Editing a minibinder against a DUF7674 domain protein

A tyrosine on one of the target's helices is the landmark of this site, with a methionine, an alanine and a leucine of the starting binder gathered against it. Around it lies a mixture of aromatic and acidic side chains. The target is a DUF7674 domain-containing protein from a Gammaproteobacteria bacterium, and its partner is a 74-residue minibinder. Every structure and every verdict on binding here comes from computation rather than experiment.

Target sequence: MTLLELYNTCRKRFPELVHKVDEEHKRLWGSVGEEFAYSWFETLAHTLNHEMNHGVDPVELAGLFEYLEETYLTGDEEVKNCIDVGFTESLFWQVPPTKAARYWLLLPNTLKDLYIDFHDTKPA

Starting binder: MSEEIEELKEEFDEVTEEVEELSEGGLDKEAKRDIRMAEANAELAEERINNPKLFKIYLDMVKYYVDEIKKEKQ

Predicted starting complex, target first:
Amino acid sequence: MTLLELYNTCRKRFPELVHKVDEEHKRLWGSVGEEFAYSWFETLAHTLNHEMNHGVDPVELAGLFEYLEETYLTGDEEVKNCIDVGFTESLFWQVPPTKAARYWLLLPNTLKDLYIDFHDTKPA
Amino acid sequence: MSEEIEELKEEFDEVTEEVEELSEGGLDKEAKRDIRMAEANAELAEERINNPKLFKIYLDMVKYYVDEIKKEKQ
Repeated sequence: MTLLELYNTCRKRFPELVHKVDEEHKRLWGSVGEEFAYSWFETLAHTLNHEMNHGVDPVELAGLFEYLEETYLTGDEEVKNCIDVGFTESLFWQVPPTKAARYWLLLPNTLKDLYIDFHDTKPA
Repeated sequence: MSEEIEELKEEFDEVTEEVEELSEGGLDKEAKRDIRMAEANAELAEERINNPKLFKIYLDMVKYYVDEIKKEKQ
């Protein structure tokens, strides 16, 4: 899997979420496009953090987390690095531990390992 | 075109050297993440050095994260 494929399949799979992320990315960067994959996935993480802070049902995020784990495992080095550095390192930013805990339970082990490898701890 | 590309390559060399210098200090986790984002976009730029449009986009992304690191080190 390539960055272009990641960008396109994510948009087909999660259109409502992608719309939210596109609007925020346009606000910050002025545009959207496959060439902005790293910043787009960073923006995705921040969008999810905002949703977590507003009490979204963890089950609504499970499909995305599973997709990102599968994509990490099957992707090329650019895709792996995008999910690691772009997305996972920014996840749970400004999410209080008491809120983060219920989403952490649903996070796949691959993504948990990436998070702990960088942050040296769990978000909760 | 070729003169514009040479200027972009010089900027790239300067900014990647700056990334290396910034990474040598003590950094909090936010700055370390921005270093990794800068490095990731630098790799994308290197692999697309023969595509001036994409090279410039990734160079501009590296510059962005360098500026963020500088703010974070303040």

That tyrosine is the target's Y38. The binder's second helix runs past it, reaching from target F118 at one end to E78 at the other. Its third helix lies against the target's W29 and a loop carrying E35 and F36. Each trial makes one edit to the incumbent, the best design so far.

The first trial, Y64F, is predicted to leave binding about the same. This third-helix tyrosine rests against the target's W29, and phenylalanine does likewise. The hydroxyl seems to add little to a contact that the ring can make alone. The starting design remains the incumbent.

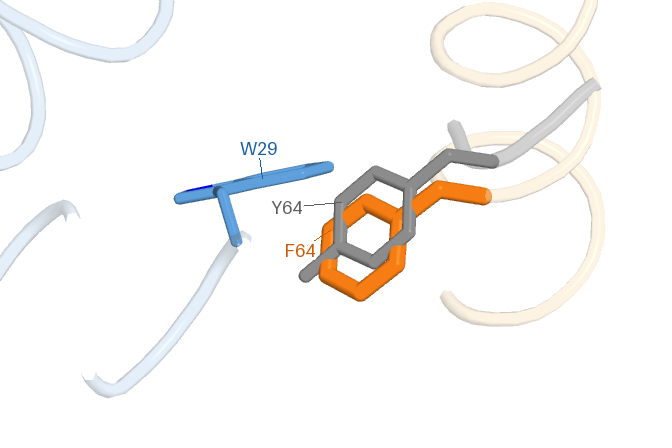
Y64F beside target W29, with the old side chain in gray, the new one in orange and the target in blue. Throughout, dashed lines are the polar contacts of just the one model drawn; the text counts only contacts that most of the models share.

A40W, on the second helix, ranks far worse. The alanine sits directly against target Y38, and with tryptophan in its place the binder cannot be positioned reliably. A methyl group lets a helix approach a ring closely, so my inference is that an indole has no room here. Alanine stays.

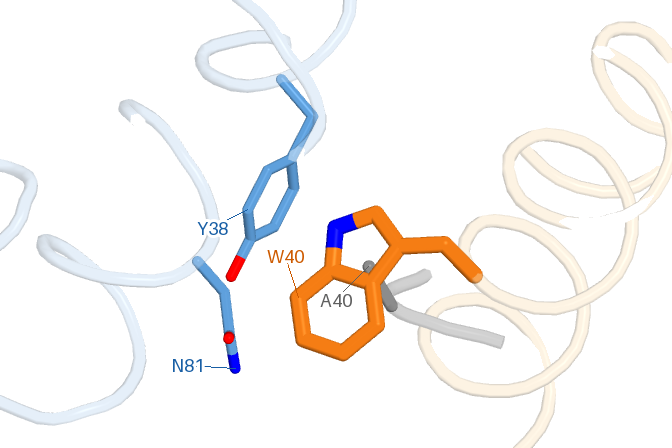
A40W with target Y38 and N81.

E30D scores about level with the incumbent and is not adopted. The glutamate, early in the second helix, only grazes the target's W93, as does the aspartate. Shortening the side chain while keeping its charge apparently matters little at so marginal a contact.

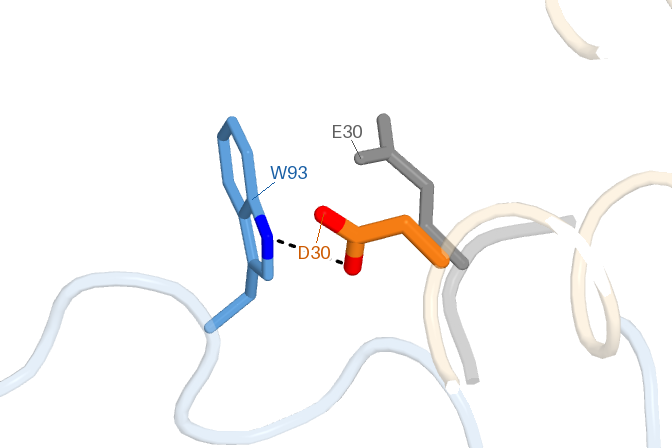
E30D with target W93.

M61Y is predicted to weaken binding. On the third helix, the methionine nestles against target W29 and F36, while the tyrosine version has no dependable bound arrangement to inspect. A flexible, unbranched chain can adapt to neighboring rings in a way that a broad, rigid one probably cannot. The edit is dropped.

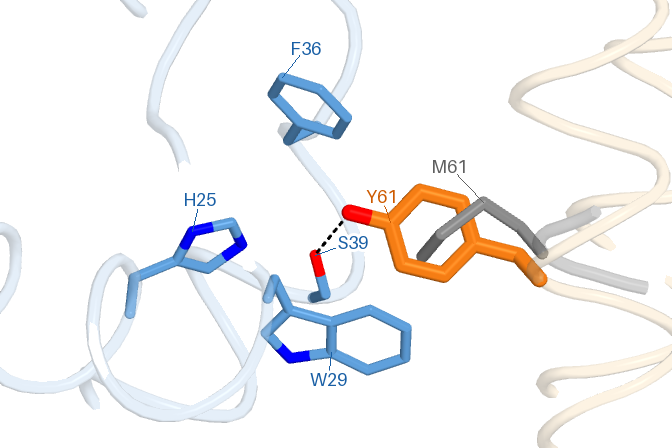
M61Y among target H25, W29, F36 and S39.

R33F also ranks worse and is set aside. This second-helix arginine forms a salt bridge with target E42, hydrogen-bonds to S90 and lies against E89 and F118. The phenylalanine complex is too uncertain to read. Its ring may fit poorly on this partly polar surface, though this trial alone cannot separate shape from the loss of polar contacts.

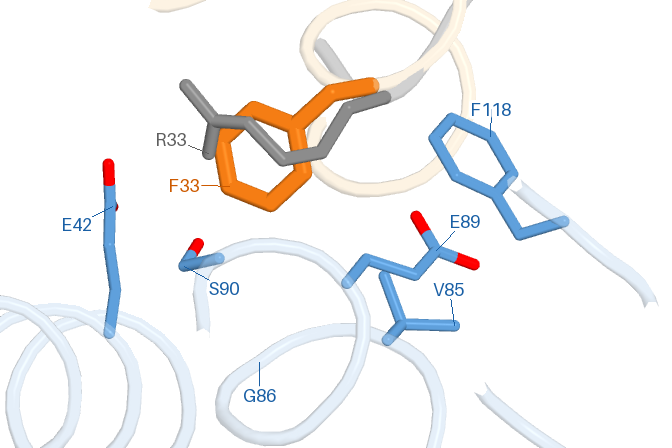
R33F with target E42, E89, S90 and F118.

With R36A, the design is expected to be a weaker binder. The arginine, a turn further along, pairs with the target's D84 and E89 and leans on V85 and F118. Alanine offers neither the charge nor the reach, which plausibly explains the loss, although the variant settles into no clear placement. R36 is retained.

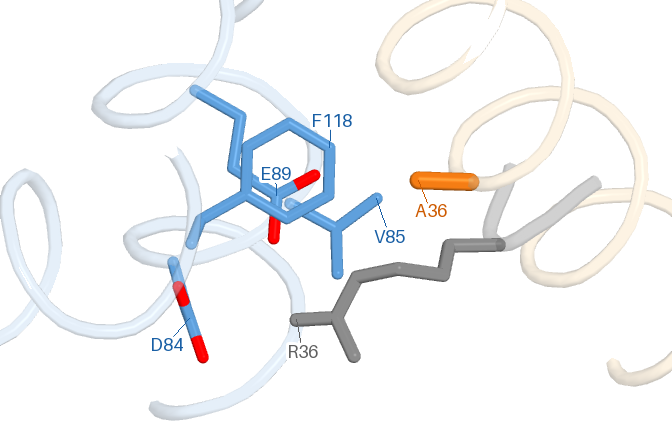
R36A with target D84, V85, E89 and F118.

E43R is predicted to strengthen binding greatly. The original glutamate on the second helix has no consistent partner, whereas arginine makes a salt bridge with target E78. Replacing a negative charge with a positive one probably suits this spot, especially as the binder's E47 also lies near that carboxylate. Elsewhere, binder Y58 loses its hydrogen bond to the backbone of target E35, but the balance is favorable, and this design becomes the incumbent.

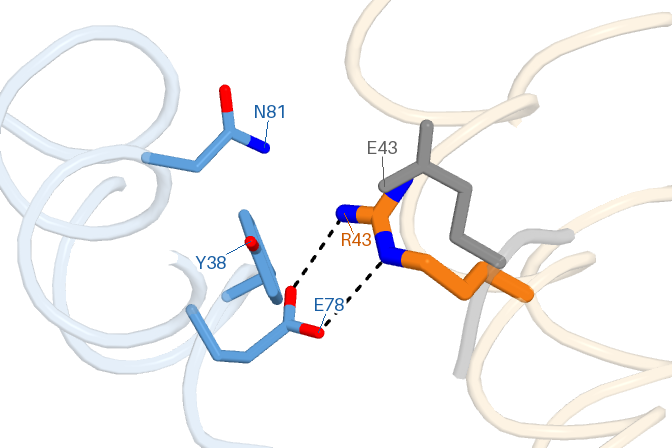
E43R with target Y38, E78 and N81.

Y58N, on the third helix, scores below the new incumbent. Tyrosine lies against target E35, and asparagine exchanges that packing for a hydrogen bond to the same residue's backbone. Binder L44 gains a contact with target L3 and binder R48 a salt bridge with target E34, while binder R33 loses its bond to target S90. The gains apparently do not repay the losses, of which the ring's broad surface may be one. Y58 stays.

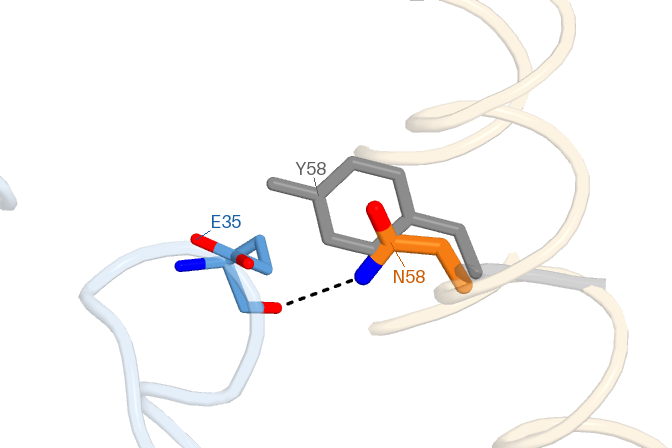
Y58N beside target E35.

E30K is predicted to be harmless, though no improvement. In the incumbent, the glutamate now rests on the target's W93, and lysine finds no lasting contact at all. Since both the contact and the negative charge can go with little effect, this position seems to contribute little. The incumbent is unchanged.

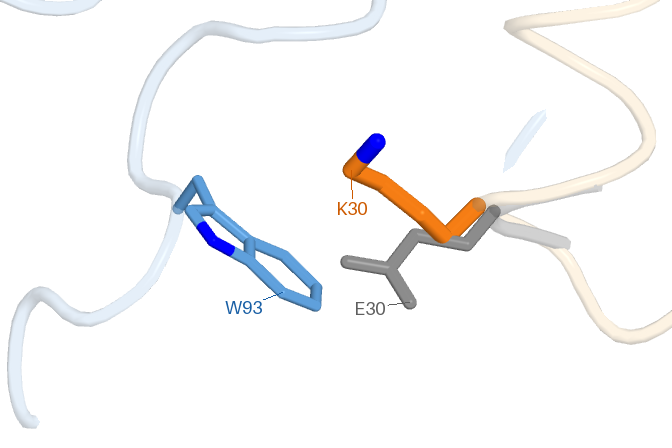
E30K with target W93.

L44F ranks far below the incumbent. The second-helix leucine fits against target Y38 and E78, and phenylalanine leaves the binder without a trustworthy docking position. As at binder position 40, one turn away, the likely trouble is extra bulk where the helix already meets the target snugly. Leucine is kept.

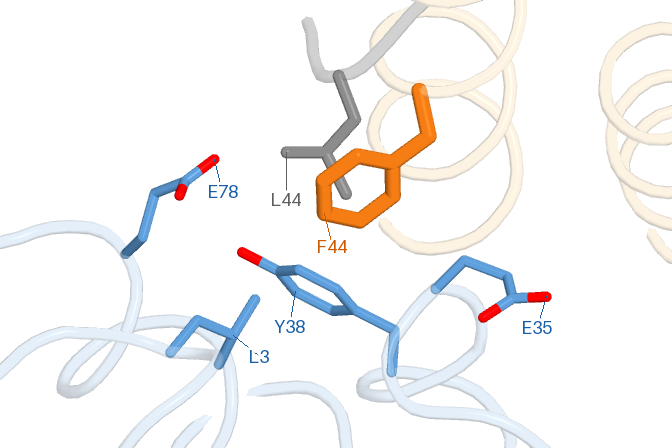
L44F with target L3, E35, Y38 and E78.

Y58R is predicted to be very harmful and is discarded. In place of the tyrosine's packing against target E35, arginine makes a salt bridge to that residue and a hydrogen bond to its backbone, and binder M61 picks up target S39. These contacts look attractive and do not explain the drop. Taken with Y58N, the result suggests that the ring is worth more here than added polar bonds.

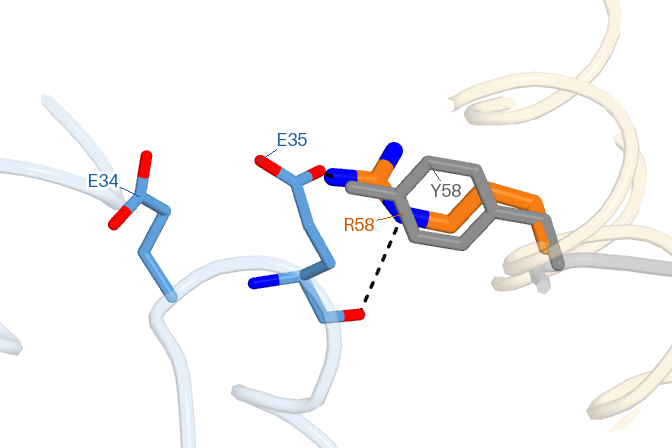
Y58R with target E34 and E35.

R33V scores above the incumbent and is carried forward alongside E43R. Valine gives up the arginine's salt bridge to target E42, its hydrogen bond to S90 and its contact with E89, keeping only the packing against F118. The contacts alone do not account for a gain. Perhaps a compact hydrophobic group avoids the cost of ordering and partly burying a long charged chain, while fitting where the larger phenylalanine would not.

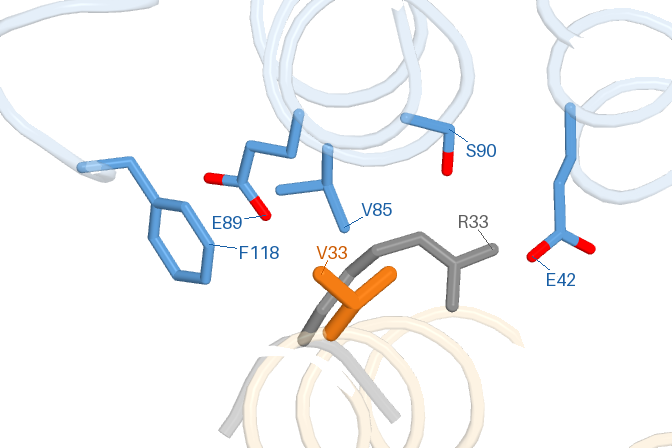
R33V with target E42, E89, S90 and F118.

Y65Q is expected to make a much weaker binder. The tyrosine reaches from the third helix to hydrogen-bond with target E42, and the glutamine variant yields no convincing complex. Glutamine can donate hydrogen bonds too, but it is shorter and more flexible, so the ring's reach and rigidity may be what counts. Y65 remains.

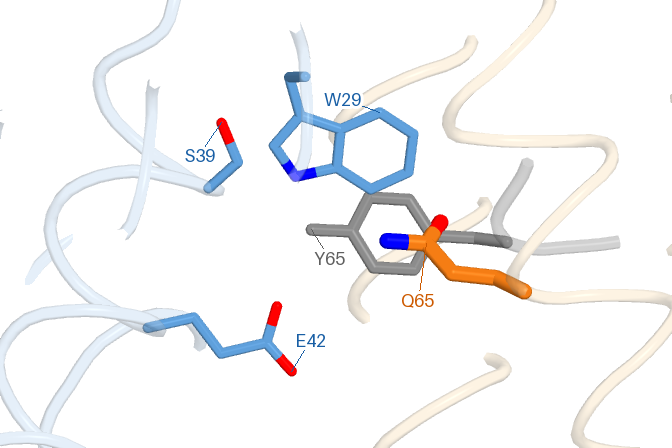
Y65Q with target W29, S39 and E42.

R43E, which restores the starting residue, ranks far worse. In the incumbent, arginine pairs with target E78 and also hydrogen-bonds to Y38, whereas glutamate merely brushes N81. Other contacts appear, from binder K29 and Y58 to the backbones of target H119 and E35 respectively, and from binder R48 to target E78, but they do not compensate. The preference for R43 therefore holds with valine at position 33, and the arginine stays.

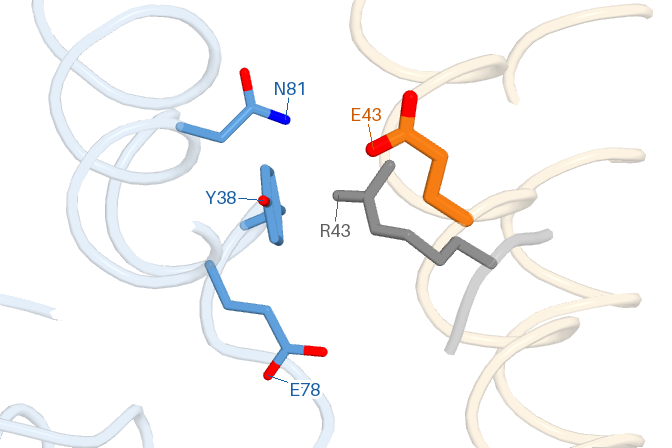
R43E with target Y38, E78 and N81.

I57K is predicted to weaken binding sharply. The third-helix isoleucine sits against E35 and F36 in the target's loop. Lysine still touches E35 and adds a salt bridge to it, but lets go of F36. A charge pair that must compete with water is probably poor payment for hydrophobic contact with that ring. The edit is rejected.

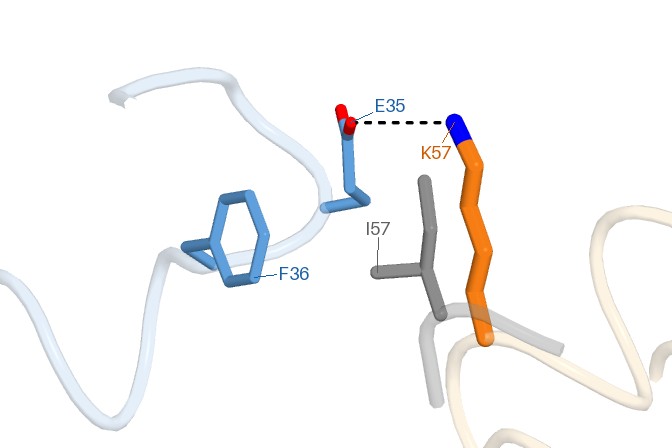
I57K beside target E35 and F36.

M61Q ranks better and joins the incumbent. Glutamine preserves the methionine's contacts with target W29 and F36 and adds a hydrogen bond to the backbone of E35, while binder Y65 now also meets target W29. Unlike the tyrosine tried earlier, glutamine is close to methionine in size and flexibility, so it plausibly fills the same space while offering an amide to the loop.

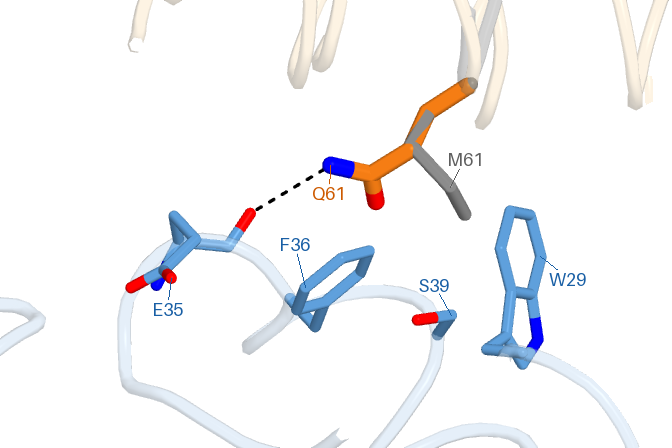
M61Q among target W29, E35, F36 and S39.

K29I makes no appreciable difference to predicted binding. The second-helix lysine lies against target F118 and H119, hydrogen-bonds to the F118 backbone and pairs with D120. Isoleucine loses the polar bonds but keeps the packing and extends it to target W93. The exchange appears roughly even, and lysine is left in place.

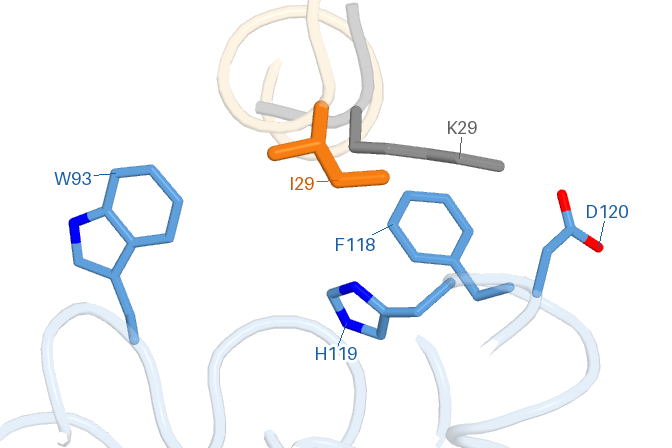
K29I with target W93, F118, H119 and D120.

The best design overall carries R33V, E43R and M61Q. It ranks far better than the starting design, and its interface is predicted with confidence.

Final binder: MSEEIEELKEEFDEVTEEVEELSEGGLDKEAKVDIRMAEANARLAEERINNPKLFKIYLDQVKYYVDEIKKEKQ

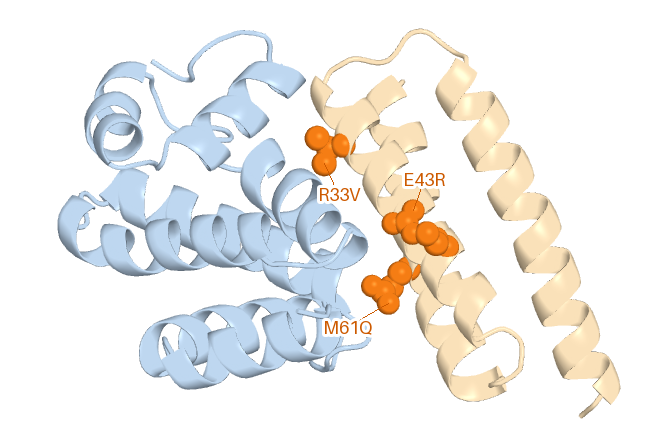
The whole final complex, with the target in pale blue, the binder in pale orange and the side chains that differ from the start as orange spheres.

Along the binder's second helix, the predictions favor well-placed positive charge and modest hydrophobic side chains. Arginine at position 36 serves target D84 and E89, and arginine at 43 serves target E78. Alanine at 40 and leucine at 44 fit against target Y38, together with the untested binder M37. At 33, a compact valine against target F118 is preferred to arginine or phenylalanine. Positions 29 and 30 tolerate the substitutions tried.

On the third helix, they favor isoleucine at 57 against target F36, tyrosine at 58 against target E35, a slender glutamine at 61 that can bond to the loop backbone, and tyrosine at 65 to reach target E42. Either tyrosine or phenylalanine serves at 64. The changes to avoid are bulky rings at 33, 40, 44 and 61, truncation at 36, an acid at 43, and the loss of tyrosine at 58 or 65. Acidic as this target is, the predictions do not favor a new salt bridge to its loop when it displaces the packing residues at 57 or 58.